Researcher: This site on a gammaproteobacterial type 11 methyltransferase poses a mixed chemical problem: a binder must satisfy the backbone of a strand edge and cover hydrophobic side chains bordered by charges.

The target is MISIARNKHPDVNFIHGDICEHQITDKYDFITAWDSIWHVPLNEQRNVITKIVEMLNPGGVFIFSFGGTDEQGEHTNSVMGPEVYYSTLGTHGFLQLFIELGCVIRHLEFDQYPELHTYLIVEQSSV

The starting 84-residue minibinder is QEREGEKKILMLLLGIGFPFLQAAYASNVDKKKLEKAEKLFEKYIRKLQKLLNKNKFLSDNVLRDPVKILKDYSKKFKEIIFSQ

Predicted starting complex, target first:
């Protein structure tokens, strides 16, 4: 489950919930999911990304990190101690999805080379 | 000088997103760690808000500054969660 939190002026409200099941009607100018979205089940990745894009105002920006594999996949590892689940659509899978949703790709980077940690910056169409 | 409305930000945190990860944290989660994580989140979302409010448009150069903030947040969050 990914916890959802938002900033309301002047105080920050913290919303605890599963993004996969939660309906969010608000719109945002900036959304980020750094080192978090890869814990979403593989079969929910497309739905979660679609929800995030729908929550962007026109011209809004989404920044997130993911596993920059060639193909979609999932795995677990114990590098942090307990077994932790990871999934990704892969670099091509995420790019294809954002283009299908009408987004503009602003930046893509393997920011921890030679590891596969990658991030994207995408922009919702200004229409 | 214009005073624009604040940009609205959503930050999706590393949550308890999987049953086994959630079970691991629930079984040995220190409520003090959760309080620290919430305070860290509030601090960093305010940093993002301030940065984004300074810029009317998010140009390519401006978009690199939020990434630095997010990387620093991720490092400090992991230090809180995985500390003994």
């Amino acid at each position: 489950m990914i916890s959802i939190a938002r900033n309301k002026h002047p105080d920050v409200n913290f919303i605890h919930g599963d993004i996969c099941e939660h309906q969010i009607t608000d719109k945002y100018d900036f959304i980020t999911a750094w080192d978090s979205i890869w814990h979403v089940p593989l079969n929910e990745q497309r739905n979660v990304i679609t929800k995030i894009v729908e929550m962007l105002n026109p011209g809004g920006v989404f920044i997130f990190s993911f596993g920059g594999t060639d193909e979609q996949g999932e795995h677990t590892n114990s590098v942090m101690g307990p077994e932790v689940y990871y999934s990704t659509l892969g670099t091509h899978g995420f790019l294809q999805l954002f283009i299908e949703l009408g987004c503009v790709i602003r930046h893509l980077e393997f920011d921890q080379y030679p590891e596969l940690h990658t991030y994207l910056i995408v922009e919702q169409s200004s229409v | 000088q214009e005073r624009e409305g604040e940009k609205k930000i959503l930050m999706l945190l590393l949550g308890i997103g999987f049953p086994f990860l959630q079970a691991a944290y629930a079984s040995n989660v220190d409520k003090k760690k959760l309080e620290k994580a919430e305070k860290l989140f509030e601090k960093y979302i305010r940093k993002l808000q301030k940065l984004l409010n300074k810029n009317k448009f998010l140009s390519d150069n401006v978009l690199r500054d939020p990434v630095k903030i997010l990387k620093d947040y991720s490092k400090k969050f992991k230090e809180i969660i995985f500390s003994q």

Modeller: All structures and binding changes here are computed, not measured. Initially, binder K8, L10 and L12 pair with the target's backbone from D29 to T32, while helices 2 and 3 cover neighbouring side chains.

Researcher: What is the binding outcome of A23E, E42K and L58F together?

Modeller: A predicted improvement, making this the baseline. Loop residue F58 keeps leucine's contact with target V61, K42 in helix 2 grazes target V12, and E23 in helix 1 has no steady partner. Binder F57 and P66 gain hydrophobic contacts, but no single replacement can take the credit.

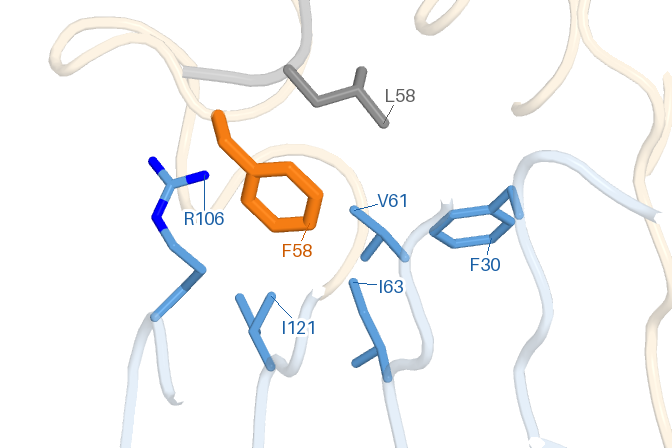
L58F near target F30, V61 and R106, with the old side chain gray, the new one orange and the target blue. Here and below, any dashes link polar atoms that lie close in one sampled model; some don't hold up in repeat predictions, and the text doesn't count them.

Researcher: If I16P were the only difference, would binding remain the same?

Modeller: Yes, in the model, so the baseline stays. Both residues merely brush target H39 from a loop, suggesting little packing is at stake.

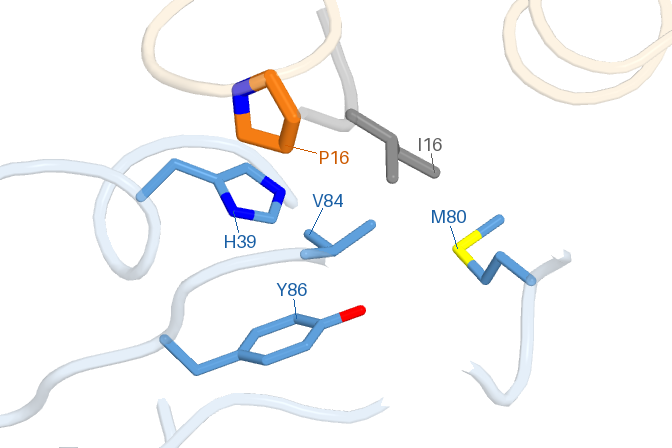
I16P near target H39, M80 and V84.

Researcher: True or false: with I9V and L14E, the binder binds less well.

Modeller: False; predicted binding is about equal, and neither is kept. Strand residue 9 still meets target F30, and loop residue 14 still meets target S36 and H39, polar neighbours that may accommodate glutamate.

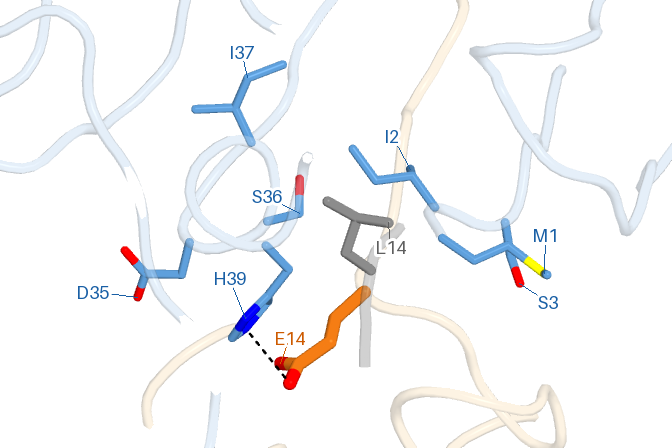
L14E near target S36 and H39.

Researcher: Would switching to P66A improve our hit?

Modeller: Yes, a large predicted improvement, and it becomes the baseline. In helix 3, proline touches target F30 and I63, alanine only F30. Binder D60 gains a salt bridge to target R106, but the two preceding designs have that too. More plausibly, alanine suits the helix, restoring a backbone NH while staying small.

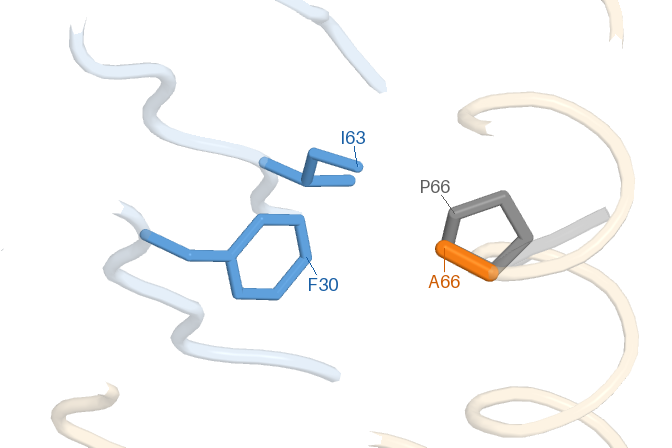
P66A near target F30 and I63.

Researcher: Which way do E2L and I9V shift affinity?

Modeller: Neither way, by prediction, so the baseline stands. Near the binder's N-terminus, L2 only skims target D29, P58 and G59, where glutamate had no steady contact. V9 retains target F30 and adds a backbone hydrogen bond to target N7, without evident benefit.

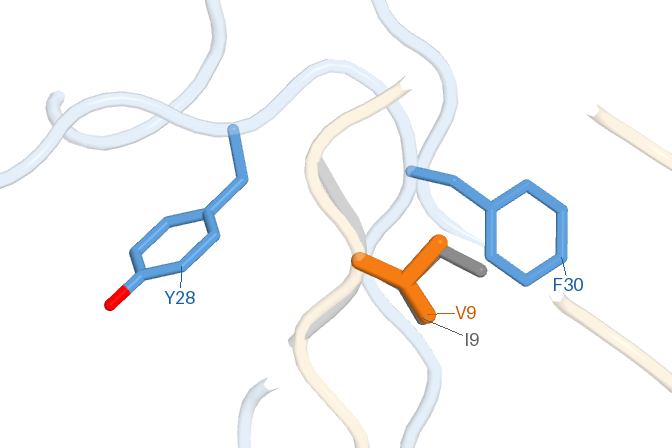
I9V near target Y28 and F30.

Researcher: What would you expect I45Y and V67L to do to binding?

Modeller: Probably weaken it, so both are dropped. In helix 2, residue 45 trades target N7 for V12. In helix 3, L67 keeps target W34 and Y119 but loses I63, as does binder L70. Either replacement could be responsible.

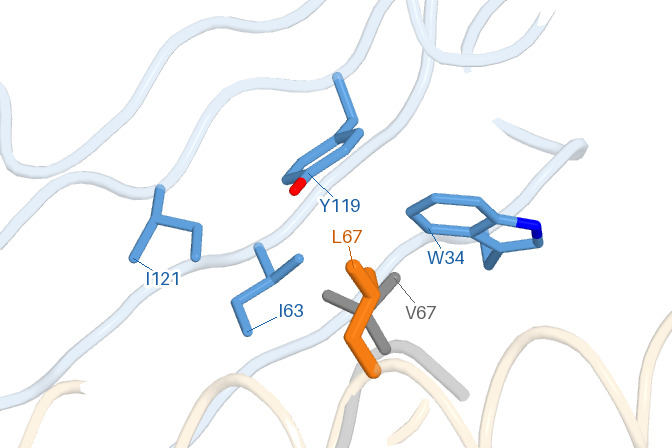
V67L near target W34, I63 and Y119.

Researcher: What is the outcome of V67I alone?

Modeller: A predicted reduction, so valine stays. Isoleucine keeps target W34, I63 and Y119, yet binder L70 again loses target I63. One extra carbon may be enough to disturb the neighbouring packing.

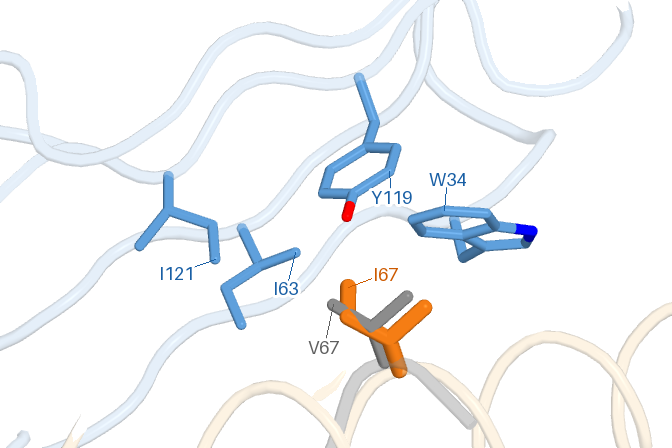
V67I near target W34, I63 and Y119.

Researcher: With only L48H, would binding stay the same?

Modeller: No, it is expected to decrease, and leucine stays. Histidine still reaches target F30 from helix 2, but its polar ring probably suits that hydrophobic surface less. Binder M11 also loses target T32.

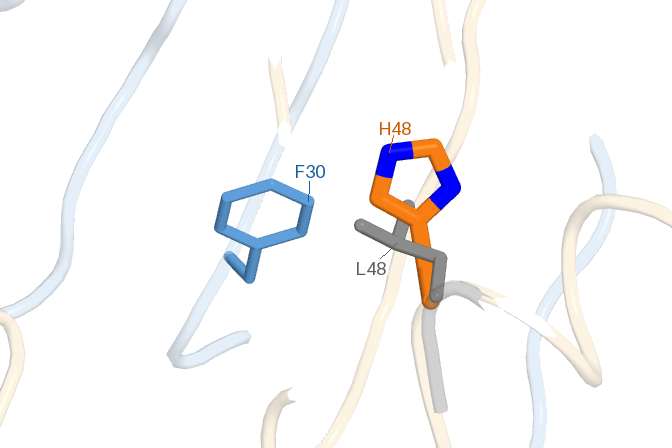
L48H near target F30.

Researcher: True or false: L48K binds less well than the baseline.

Modeller: True, far less well in the model, so it is discarded. Lysine gives up target F30 and hydrogen-bonds to target T32. That bond probably cannot repay lost packing and a charge in hydrophobic surroundings.

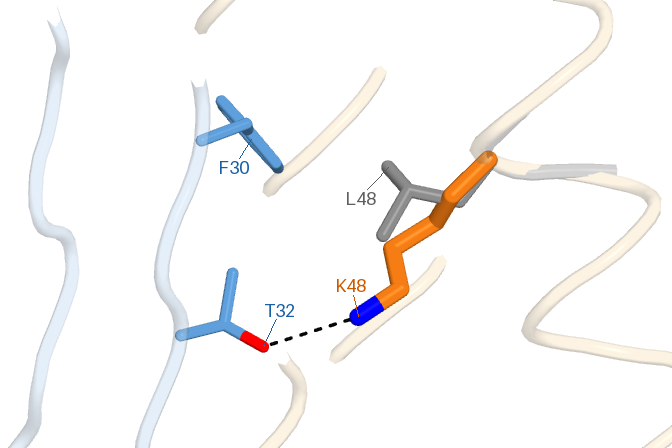
L48K near target F30 and T32.

Researcher: Would adopting L13W, L52V and F58L improve our hit?

Modeller: No, it is a predicted lateral move, and none is adopted. Loop residue W13 keeps its backbone bond to target S3 and trades target A5 for S3 and F14 packing. V52 in helix 2 retains target F30, while L58 keeps target V61 and exchanges D29 for F30. Hydrophobic coverage seems preserved.

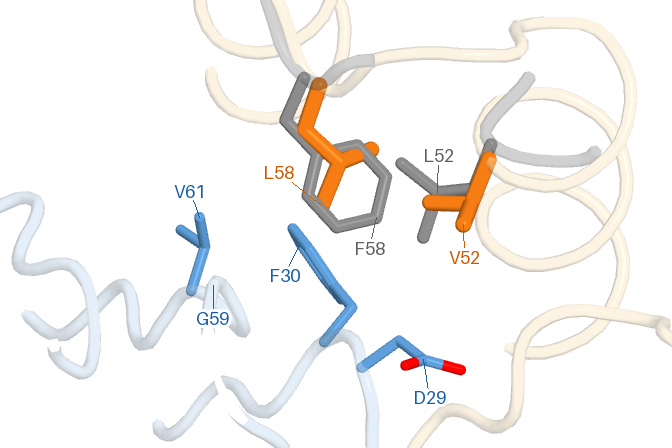
F58L and L52V near target D29, F30 and V61.

Researcher: In which direction do M11V, L13G and L52V move affinity?

Modeller: Neither; affinity is predicted to hold, and the baseline remains. Strand residue V11 keeps target T32 and gains F14, but loses a backbone bond to A5. G13 also loses target A5, while V52 still covers target F30. Gains and losses may cancel.

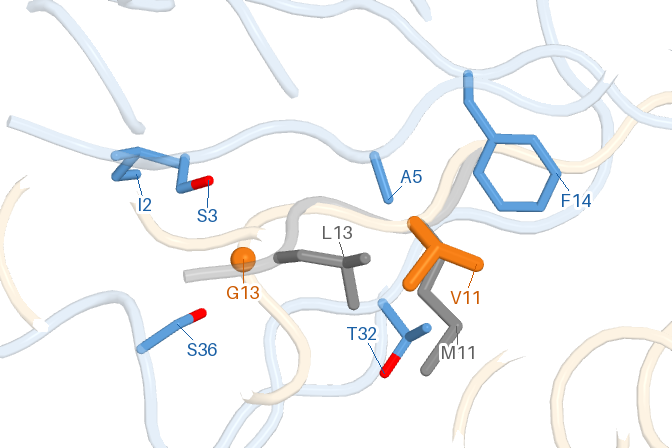
L13G and M11V near target S3, A5, F14 and T32.

Researcher: What do you expect from F18P and F82Q?

Modeller: Probably no change in binding, so neither carries forward. Proline loses the loop's contacts with target M1 and I2, and Q82 in helix 3 still touches target M80. Neither ring appears essential in this pose.

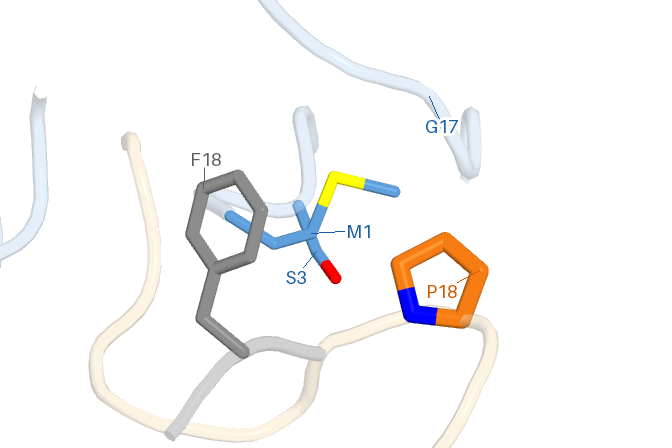
F18P near target M1, S3 and G17, with the old binder laid onto the new pose.

Researcher: What is the binding outcome of F58P?

Modeller: A predicted reduction, so phenylalanine stays. The backbone bond to target R106 survives, but packing against target D29 and V61 disappears, and binder A66 loses target F30. Proline probably lacks the reach of phenylalanine or leucine.

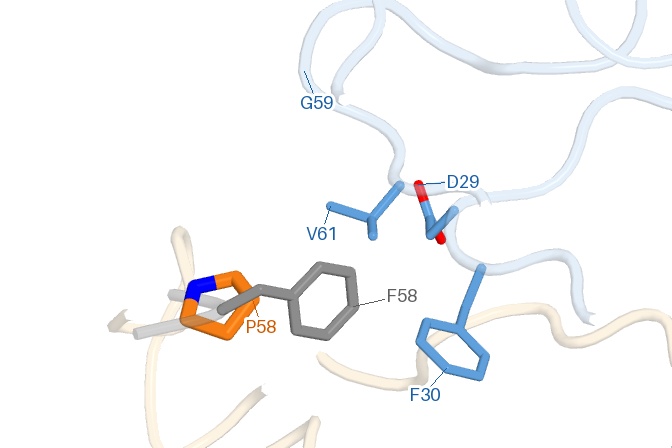
F58P near target D29, F30 and V61.

Researcher: If L13G and V29L were the only differences, would binding be unchanged?

Modeller: No, it is predicted to increase, and this becomes the baseline. G13 leaves target S3 and A5 and just brushes S36; residue 29 has no steady contact either way. The pose shifts: binder G17 forms a backbone bond with target I19, and binder F18 settles against target I19 and A33. Glycine may free the loop, but it brought no gain in its earlier combination, so the credit is uncertain.

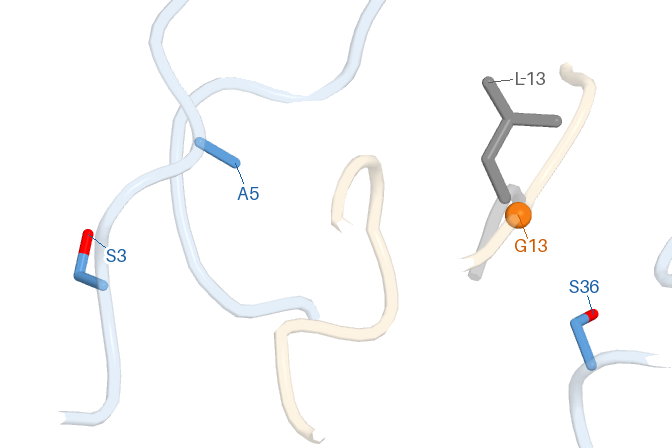
L13G near target S3, A5 and S36.

Researcher: True or false: K8H, A66M and V67L together weaken binding.

Modeller: True, with a large predicted loss, so all are dropped. H8 keeps the strand pairing but loses the salt bridge to target D26. M66 still meets target F30, and L67 trades target I63 for I121. Lost charge pairing and a crowded helix 3 are both plausible causes.

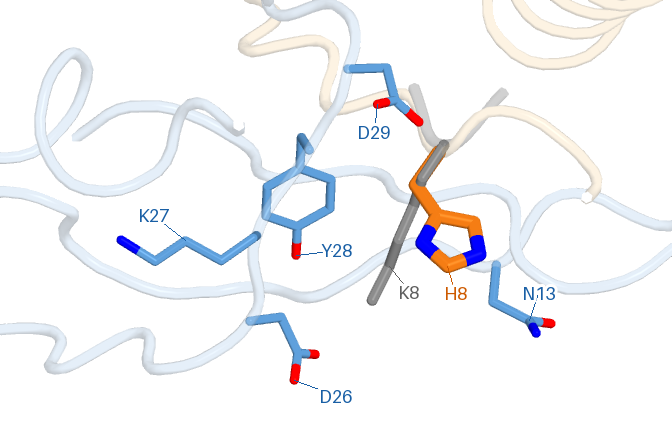
K8H near target D26, Y28 and D29.

Researcher: Would taking I9V and E38I improve our hit?

Modeller: No, the model gives a sideways step, and the baseline stays. V9 again retains target F30, and I38 in helix 2 gains target V12. The pose shifts and binder F18 loses target A33 and V48, perhaps offsetting that gain.

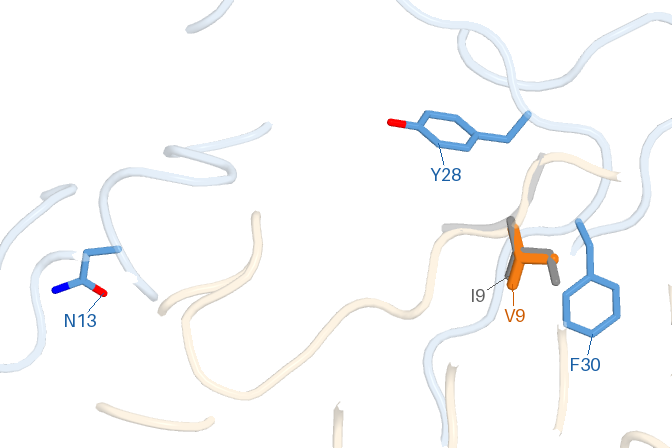
I9V near target Y28 and F30.

Researcher: Which way do L48G and F58Y shift affinity?

Modeller: Sharply downward, by prediction, so neither is kept. Y58 retains target V61 and the R106 backbone bond but loses D29. Glycine abandons target F30 and may loosen helix 2. Earlier results at 48 make it the likelier cause, though it is not isolated.

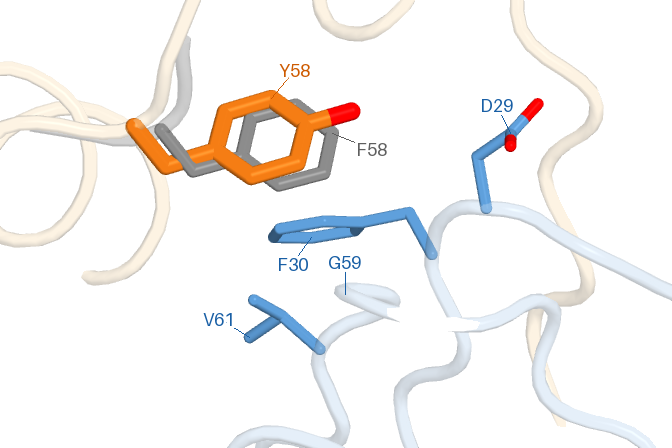
F58Y near target D29, F30 and V61.

Researcher: What would you expect from G13D, G15I and L70W?

Modeller: Probably much weaker binding, so the baseline stands. Loop residues D13 and I15 make only glancing contacts. W70 in helix 3 hydrogen-bonds to target T32 but loses leucine's packing on W34 and I63. The pose shifts, breaking binder K8's salt bridge and binder G17's backbone bond. Excess bulk or a stiffer loop could explain it.

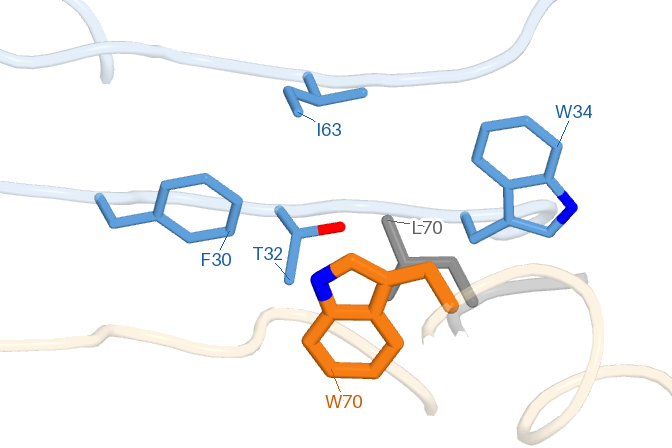
L70W near target T32, W34 and I63.

Researcher: What is the outcome of L14F, E38L and L52M?

Modeller: No meaningful predicted shift, so none is retained. F14 loses leucine's contact with target S36, residue 38 has no steady partner before or after, and M52 preserves hydrophobic contact with target F30.

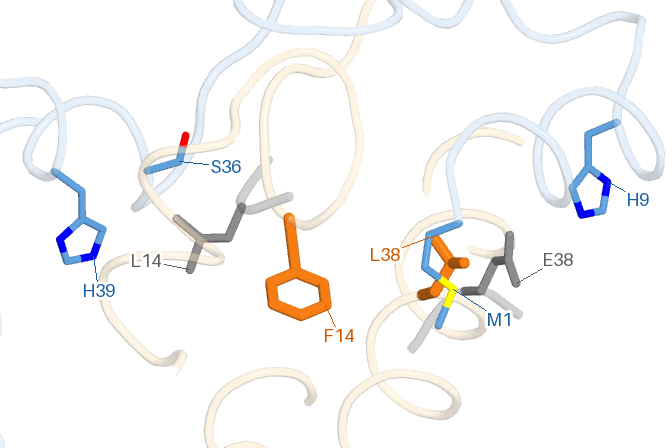
E38L and L14F near target H9, S36 and H39.

Researcher: Which design is best overall?

Modeller: The one carrying L13G, A23E, V29L, E42K, L58F and P66A. Its modelled interface is confident, and its predicted binding is far better than the start's.

Its sequence is QEREGEKKILMLGLGIGFPFLQEAYASNLDKKKLEKAEKLFKKYIRKLQKLLNKNKFFSDNVLRDAVKILKDYSKKFKEIIFSQ

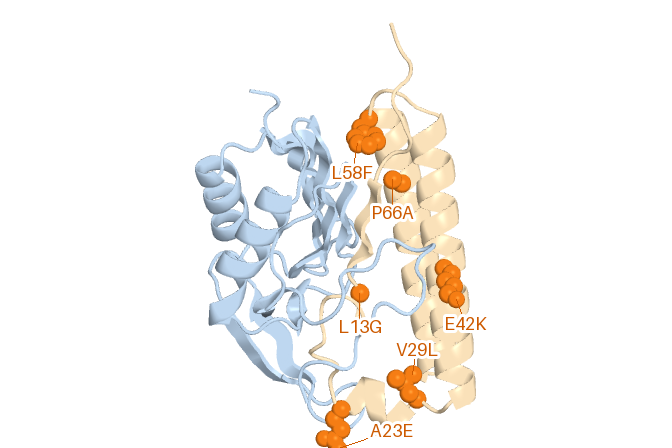
The final complex, with the target pale blue, the binder pale orange and side chains that differ from the start as orange spheres.

Researcher: So what does this target want from a binder?

Modeller: The predictions favor backbone pairing through binder K8, L10 and L12, surrounded by closely fitted hydrophobic side chains. Target F30 is best served by leucine at binder 48 and small, helix-friendly alanine at 66, with more latitude at 9 and 52. Target V61 suits phenylalanine or leucine at 58, while the patch around target W34 and I63 suits valine at 67 and probably leucine at 70.

The best design also pairs binder K8, D60, K71 and K78 with target D26, R106, D111 and D35 respectively, and its glycine-rich loop reaches target I19, though these contributions are not isolated. The predictions argue against polar or charged side chains at 48, proline at 58 or 66, and extra bulk at 67.